Engineer: The target is a protein kinase-like domain protein from Cordycipitaceae: MAYNTLPDVSSAFAAYDKCSGDALAKHLMRDLFRTHNVQGTFGLVLLHRHCLLSTGERMTAMRGAKSPAPSQLGDPAVWRVNMADGRMIPVEFALEAGEVDWRDLRLQVFVKEFLALLIEHHAHKHFGLCLYPGDGYPGHIEVTDGRSTVGLSPDEAHTLPPGDLREAAWFYSNDHLERGYKNYCFNSRQ

The starting nanobody, numbered sequentially along its chain, is: QVQLVETGGGLVQAGGSLRLSCAASGSTSNINEIGWFRQAPGKEREFVATIFWKNGYTYYADSVKGRFTISRDNGKNMVYLQMHSLKPEDTAIYYCAAEVPDRDNIFKDYFYWGQGTQVTVSS

Predicted complex (target, then binder):
């Protein structure tokens, strides 16, 4: 199960700091996405898991949350890159997300350069691609709730208890070239 | 609130050097990074260089790499852009910008901008 190989939230945050993730996510990848004109198709994501899946399960987004679901439910929506061959490995799914044709030659060039940049920064295990959520998307905060992940709106950020709130996805939208949209991930401290 | 003031712009011959300064004041304890952007007439504003506050890591646009150096003064809230081997295409208004978390909108990049300083490189 590819999802279970992802770091947990705390480990993902530590890896981000160790590989100078701010420079990679805020500058290098923005330039790469714009060069290949893929910012309307994909975002960058910090790879992490909110739980461990059981056999026959996959992590699937539906109705503003992500939950373990039957392994046939949903279309690929988040990928990591296989270092050995550049193959895109699905790790999360979403209802009716559609299909990405990774055989497209322009996407193959982008993925090759994406992987090369990740390897250069020792980050190939820490970042992946996600689907662009669409124009007008305001961002959200991922909060672990048992085996599910709930998305809070920007307005709800002040409701969180003490914890560690970090950027976890980056969208380089055409609407605001210098203003990216971000998702956050919250990790409560016990 | 963070206020940013750029100084050091001016007219210089091609191949010459300039040093830009950015003074940050106000609520500066939460700055994530301070960087430089530039905008030539009729063009979009473009990234030049940045320095991350927490760890001092620096990053440069390809067009200036090897010619420009960004640095900070650890004892002061000052950021510098040392520019060497200047070319006419470096002519622009240079803006200092800070990314600081804003409780009202944590989802946006670069919340505070200086008013800019003109750099003109003549042939």
């Amino acid at each position: 199960m590819a999802y279970n190989t992802l770091p947990d939230v705390s480990s993902a945050f530590a890896a981000y700091d160790k590989c100078s993730g701010d420079a990679l996510a805020k500058h290098l990848m923005r330039d790469l996405f714009r060069t290949h004109n893929v910012q309307g198709t994909f975002g960058l994501v910090l790879l992490h898991r909110h739980c461990l899946l059981s056999t026959g399960e996959r992590m699937t987004a539906m109705r503003g949350a992500k939950s373990p679901a039957p392994s046939q439910l949903g279309d690929p929506a988040v990928w990591r890159v296989n270092m050995a061959d550049g193959r895109m490995i699905p790790v999360e799914f979403a209802l009716e997300a559609g299909e990405v044709d990774w055989r497209d030659l322009r996407l193959q060039v982008f993925v090759k350069e994406f992987l090369a940049l990740l390897i250069e920064h020792h980050a190939h295990k820490h970042f992946g691609l996600c689907l662009y959520p669409g124009d007008g998307y305001p961002g959200h905060i991922e909060v672990t709730d048992g085996r599910s992940t709930v998305g809070l709106s920007p307005d709800e950020a002040h409701t969180l208890p003490p914890g560690d709130l970090r950027e976890a996805a980056w969208f380089y939208s055409n609407d605001h070239l210098e203003r990216g949209y971000k998702n956050y991930c919250f990790n409560s401290r016990q | 609130q963070v206020q940013l003031v750029e100084t050091g712009g001016g007219l210089v011959q091609a191949g010459g050097s300039l040093r830009l300064s950015c003074a940050a004041s106000g609520s500066t304890s939460n700055i994530n990074e301070i960087g430089w952007f530039r905008q030539a007439p009729g063009k979009e504003r473009e990234f030049v260089a940045t320095i991350f506050w927490k760890n001092g890591y620096t990053y440069y646009a390809d067009s200036v790499k090897g010619r420009f150096t960004i640095s900070r003064d650890n004892g002061k809230n000052m950021v510098y852009l040392q520019m060497h081997s200047l070319k006419p295409e470096d002519t622009a208004i240079y803006y200092c910008a800070a990314e600081v978390p804003d409780r009202d909108n944590i989802f946006k990049d670069y919340f505070y901008w200086g008013q800019g300083t003109q750099v003109t490189v003549s042939s």

Analyst: Every structure and every gain, loss or tie discussed here is computed, not measured.

Engineer: The binder's CDR2 residues T50 and Y59 rest against target H27, and Y59 also meets L28. Would T50I with Y59A hurt predicted binding?

Analyst: No, likely no real effect, so the starting design remains the template. I50 keeps the H27 contact, while A59 only grazes target A23. Binder K65 gains a salt bridge to target E120 and binder E99 loses one to K182, so the changes may offset each other.

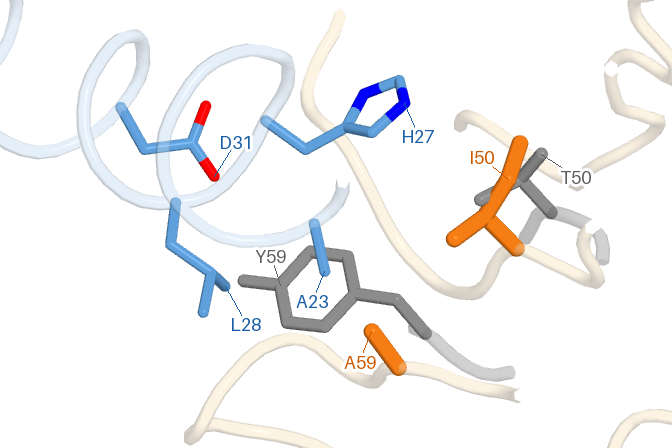
T50I and Y59A near target A23, H27 and L28, with old side chains gray, new ones orange and target residues blue. Throughout, dashed lines are the polar contacts of just the one model drawn; the text follows the consensus of the predictions, so the two can differ.

Engineer: In CDR3, binder F107 nestles among target G139, H140, I141, P154 and Y184. Does predicted binding rise after F107S?

Analyst: No, it falls, and the design has no reliable pose. Serine probably leaves a gap where the ring supports this template's fit.

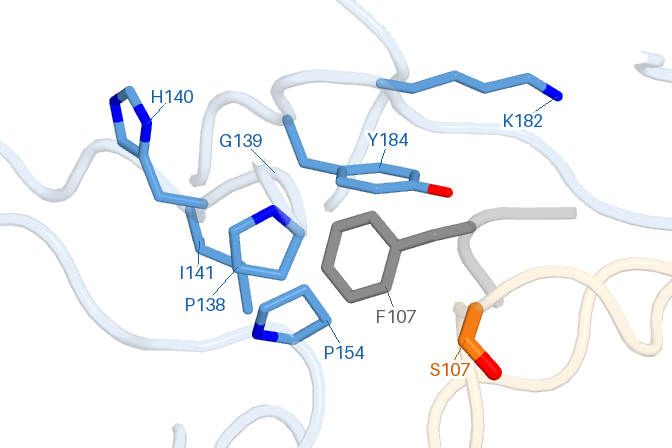
F107S with target G139, H140, I141, P154 and Y184.

Engineer: What's the predicted outcome of F107M, at that same patch?

Analyst: A large reduction, with no dependable placement. Methionine is hydrophobic but flexible, so greasiness alone apparently cannot replace the flat ring here.

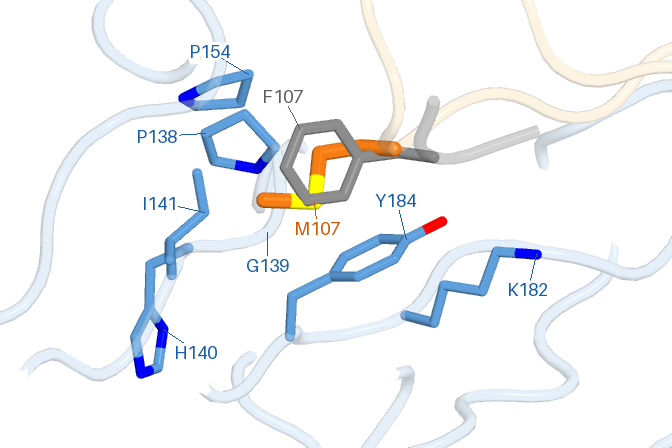
F107M with target G139, H140, I141, P154 and Y184.

Engineer: What is the net effect of Y59R, replacing the binder ring beside target H27 and L28?

Analyst: A predicted net loss, and the pose is uncertain. Alanine is tolerated there alongside T50I, so the long, charged newcomer may matter more than the missing ring.

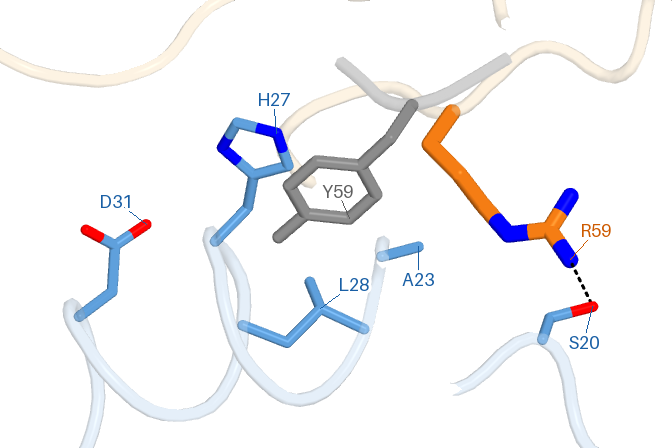
Y59R with target A23, H27, L28 and D31.

Engineer: Binder E99 in CDR3 forms salt bridges with target K26 and K182. Would E99Q make a stronger or weaker binder?

Analyst: Weaker, by prediction, with no settled pose. Glutamine keeps the shape but drops the charge, which suggests these lysines favor an acidic partner at 99.

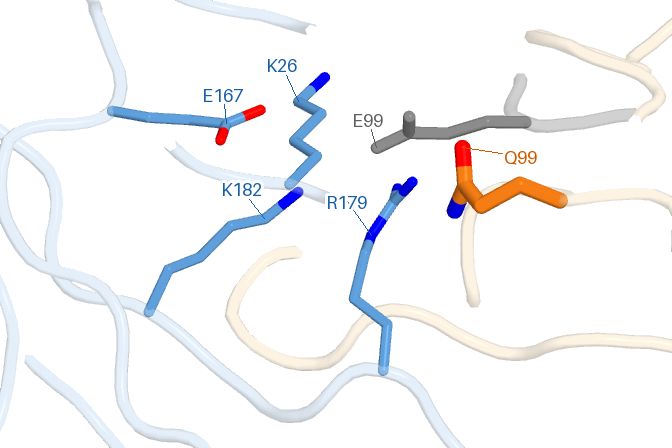
E99Q with target K26, E167 and K182.

Engineer: Would swapping the template for Y59K with F107Y improve our hit? That changes the binder's contacts with target H27 and L28 and with the patch around P154.

Analyst: No, a large predicted setback, without a trustworthy pose. Lysine may share arginine's problem at 59, and tyrosine adds a hydroxyl to a largely nonpolar contact, but their effects cannot be separated.

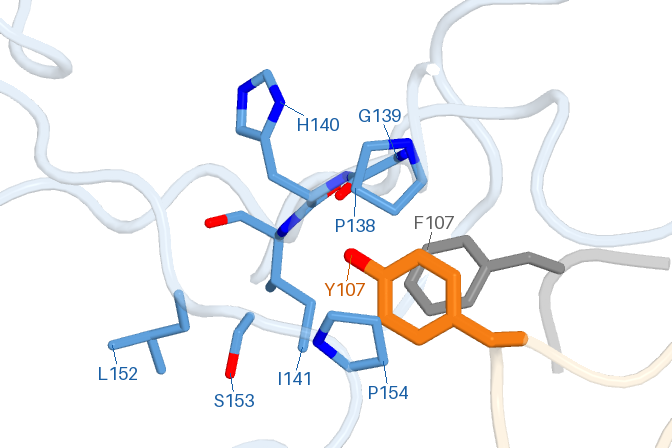
F107Y with target G139, H140, I141 and P154.

Engineer: Binder T50 touches target H27, and F107 lies against I141 and P154. Would T50N with F107W hurt?

Analyst: Yes, it's predicted to hurt badly, and the docking becomes unreliable. Tryptophan may be too bulky, or asparagine may fit H27 poorly.

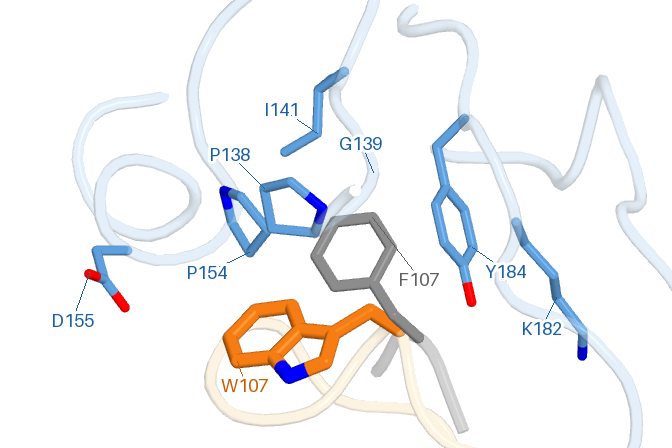
F107W with target G139, I141, P154 and Y184.

Engineer: Binder F52 in CDR2 covers target D22, A23 and H27, while E99 pairs with K26 and K182. Does predicted binding rise after F52R with E99W?

Analyst: No, it falls sharply, and no convincing pose emerges. Losing the charge at 99 plausibly contributes, as with E99Q, though losing the ring against the target helix could too.

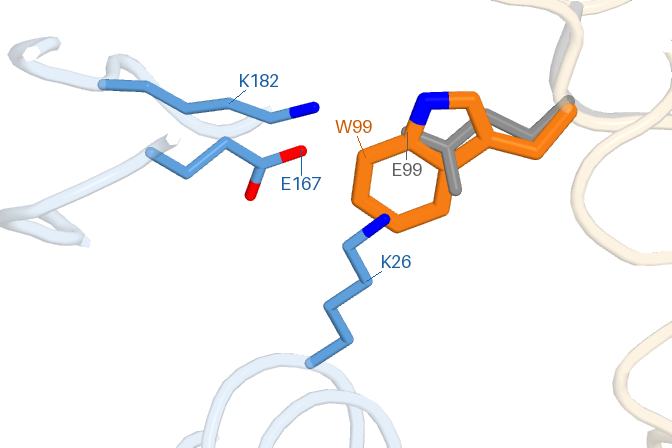
E99W, laid onto the earlier design's pose, with target K26, E167 and K182.

Engineer: In CDR3, binder P101 has no steady contact, while D109 touches target R179 and salt-bridges K182. What's the outcome of P101S with D109L?

Analyst: A predicted improvement, and this design becomes the template. The pose shifts. L109 lies against target W170, Y172, G180 and Y181 and makes a backbone-to-backbone hydrogen bond with G180, while binder Y110 picks up R179. S101 only brushes target K182 and Y184. Burying leucine among aromatics may outweigh the lost salt bridge, but removing proline could also let the loop settle differently.

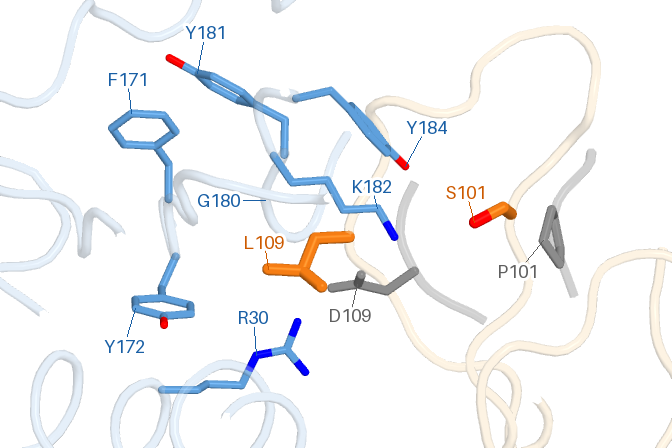
P101S and D109L with target Y172, G180, Y181, K182 and Y184.

Engineer: Binder F52 now contacts target D22 and A23, and Y59 contacts A23 and L28. What is the net effect of F52D with Y59H?

Analyst: A large predicted loss, with the pose in doubt. Aspartate could be repelled by target D22, though histidine's share is unknown.

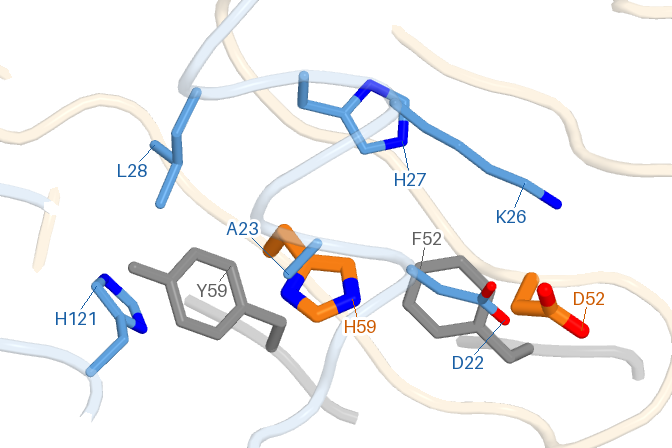
F52D and Y59H with target D22, A23, H27 and L28.

Engineer: Binder F52 sits by target D22 and A23. F107 holds its patch and now bonds backbone to backbone with target K182. Is F52Y with F107Y stronger or weaker?

Analyst: Much weaker, as modelled, with no credible pose. Each substitution adds only a hydroxyl, so at least one site seems short of room or of a partner for it.

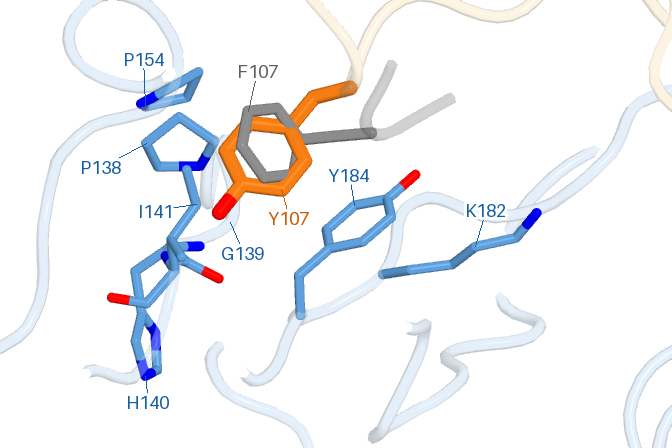
F107Y with target H140, I141, P154, K182 and Y184.

Engineer: Binder E33 in CDR1 hydrogen-bonds to target H27, and F52 leans on D22 and A23. Would E33W with F52V improve our hit?

Analyst: No, a large predicted setback, and placement is uncertain. Tryptophan cannot accept a hydrogen bond as glutamate does, and valine covers less helix than phenylalanine. Either could be responsible.

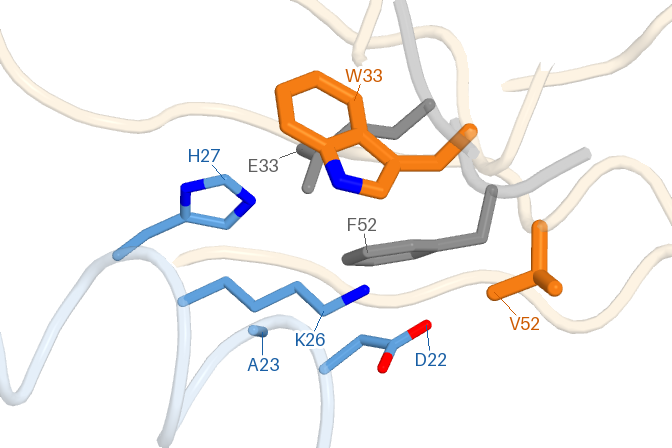
E33W and F52V with target D22, A23, K26 and H27.

Engineer: Would F107Y alone hurt, changing just the binder ring beside target I141, P154 and Y184?

Analyst: Yes, it's predicted to hurt severely, again without a firm pose. The hydroxyl is enough, perhaps through crowding. The previous pairing with F52Y therefore says little about position 52.

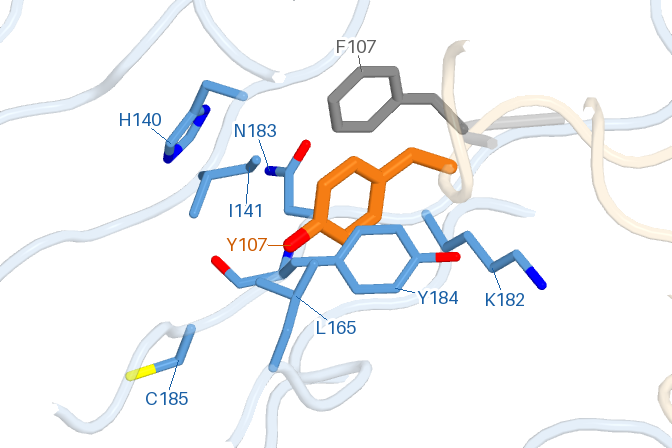
F107Y, laid onto the earlier design's pose, with target H140, I141, K182 and Y184.

Engineer: Binder K54 in CDR2 has no consistent contact. Does predicted binding rise after K54R?

Analyst: Yes, it rises, and the substitution joins the template. R54 forms salt bridges with target D17 and D22, despite the like charge of target R166 nearby. Arginine's broad guanidinium group probably spans the acids better than lysine's amine. Binder R45 and W113 also gain contact with target L177.

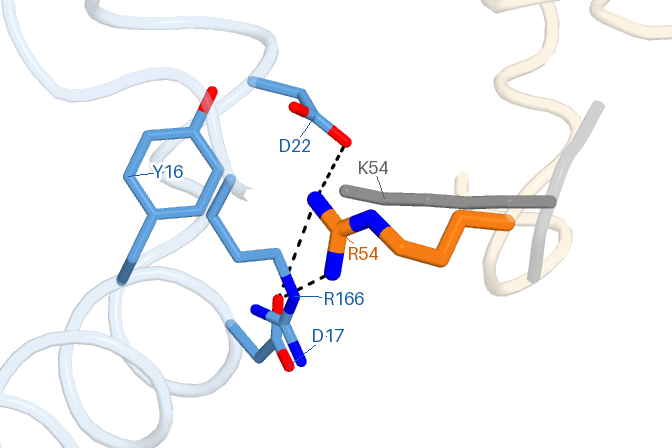
K54R with target Y16, D17, D22 and R166.

Engineer: Binder Y57 in CDR2 touches and hydrogen-bonds to target S20, and F107 still fills the patch by I141 and P154. What's the outcome of Y57S with F107S?

Analyst: A predicted improvement, so both are carried forward. S57 merely skims target D22. S107 contacts G139 and P154, keeps the backbone bond to K182 and adds a side-chain hydrogen bond to that backbone. Binder N105 now bonds to the backbone of target P138, and F52 regains H27, although E99 loses its bridge to K26.

Engineer: Why does that differ from F107S in the starting design?

Analyst: Perhaps the loop, now anchored around L109, no longer needs the ring and can use a small hydrogen-bonding residue. But Y57S and the other inherited substitutions also differ, so S107 cannot take sole credit.

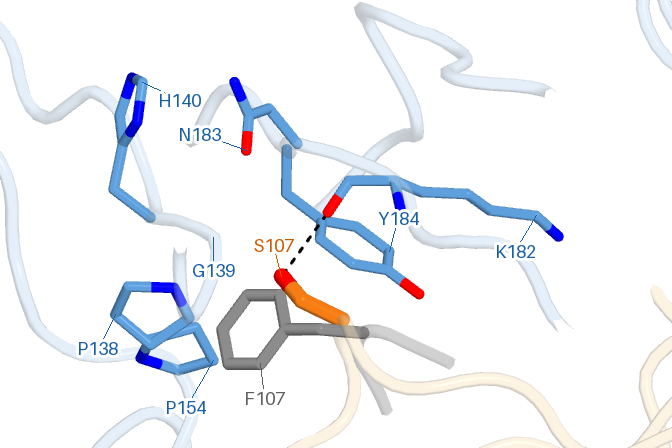
F107S with target P138, G139, P154 and K182.

Engineer: Binder N32 in CDR1 only just reaches target K182. What is the net effect of N32E?

Analyst: A large predicted loss. E32 forms salt bridges with target K26 and K182, but it also approaches the acidic E167. Binder R54 loses contact with target R166, and L109 with Y181. Repulsion and disturbed packing may cost more than the bridges return.

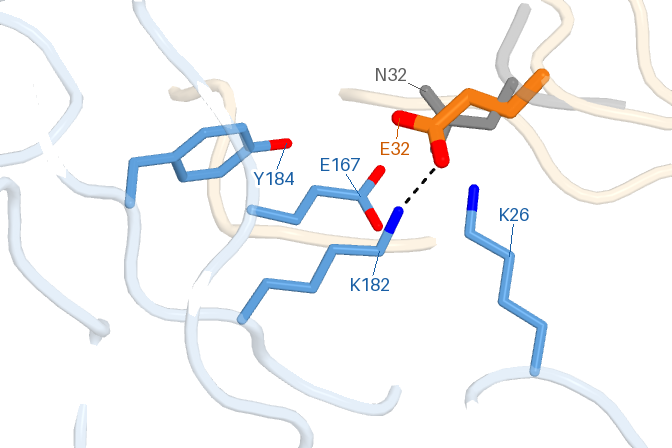
N32E with target K26, E167 and K182.

Engineer: Binder D104 in CDR3 lightly touches target P154 and D155. Is D104Y stronger or weaker?

Analyst: Much weaker, by prediction. Y104 only grazes D155. Binder K108 gains target Y181 as L109 loses it, and R54 loses R166. These modest changes don't explain so large a drop.

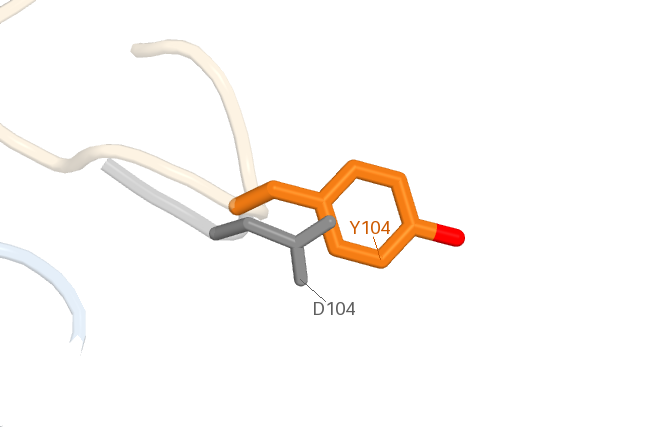
D104Y, with no target residue close enough to be drawn.

Engineer: In CDR3, binder K108 brushes target R179, G180 and Y181, and Y110 rests on R179. Would K108Q with Y110D improve our hit?

Analyst: No, a predicted setback, so the template stays. The pose shifts, with Q108 making a backbone hydrogen bond to R179, and D110 touching target L177 and bonding to the backbone of E178. Binder E33 loses its packing against target H27, and N105 its bond to P138. The new contacts seem not to repay those losses.

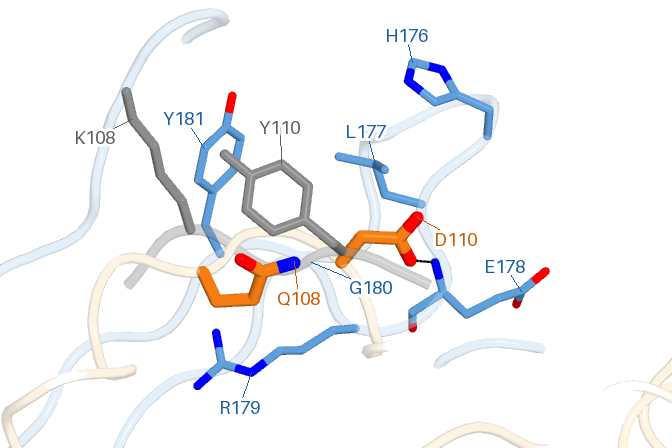
K108Q and Y110D with target L177, E178, R179 and Y181.

Engineer: Which design is best overall?

Analyst: The one carrying K54R, Y57S, P101S, F107S and D109L. It is predicted to bind far better than the start, with a confidently modelled interface: QVQLVETGGGLVQAGGSLRLSCAASGSTSNINEIGWFRQAPGKEREFVATIFWRNGSTYYADSVKGRFTISRDNGKNMVYLQMHSLKPEDTAIYYCAAEVSDRDNISKLYFYWGQGTQVTVSS

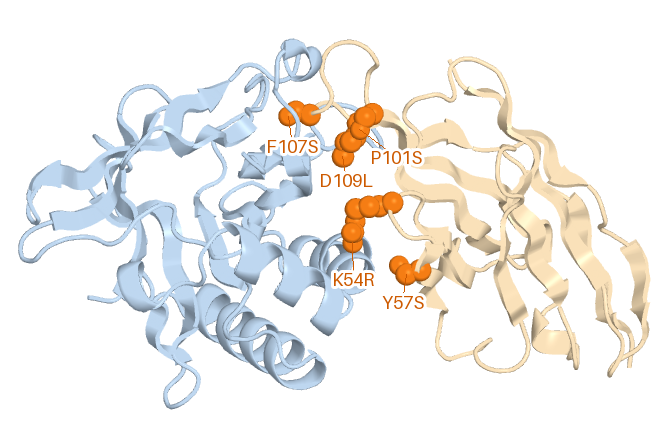
The final complex, with the target pale blue, the binder pale orange and side chains that differ from the start as orange spheres.

Engineer: What does this target want from a binder?

Analyst: The predictions favor covering the target helix around A23 and H27 with binder E33, F47, T50, F52 and Y59. That means keeping a hydrogen-bond acceptor at 33 and probably an aromatic at 52, though neither is tested alone. They also favor arginine at 54 for target D17 and D22, and an acid at 99, which finally pairs with target R30 and K182.

In CDR3, they favor backbone hydrogen bonds from binder 106, 107 and 109 to target Y184, K182 and G180, with leucine at 109 against Y181 and tyrosine at 110 against R179. Position 107 depends on context, preferring phenylalanine in the starting design and accepting serine in the final one, alongside S57.

They disfavor methionine or tyrosine at 107, and possibly tryptophan, along with a positive charge at 59, a neutral residue at 99 and tyrosine at 104. They also disfavor glutamate at 32, where new salt bridges come with a like-charged target neighbor.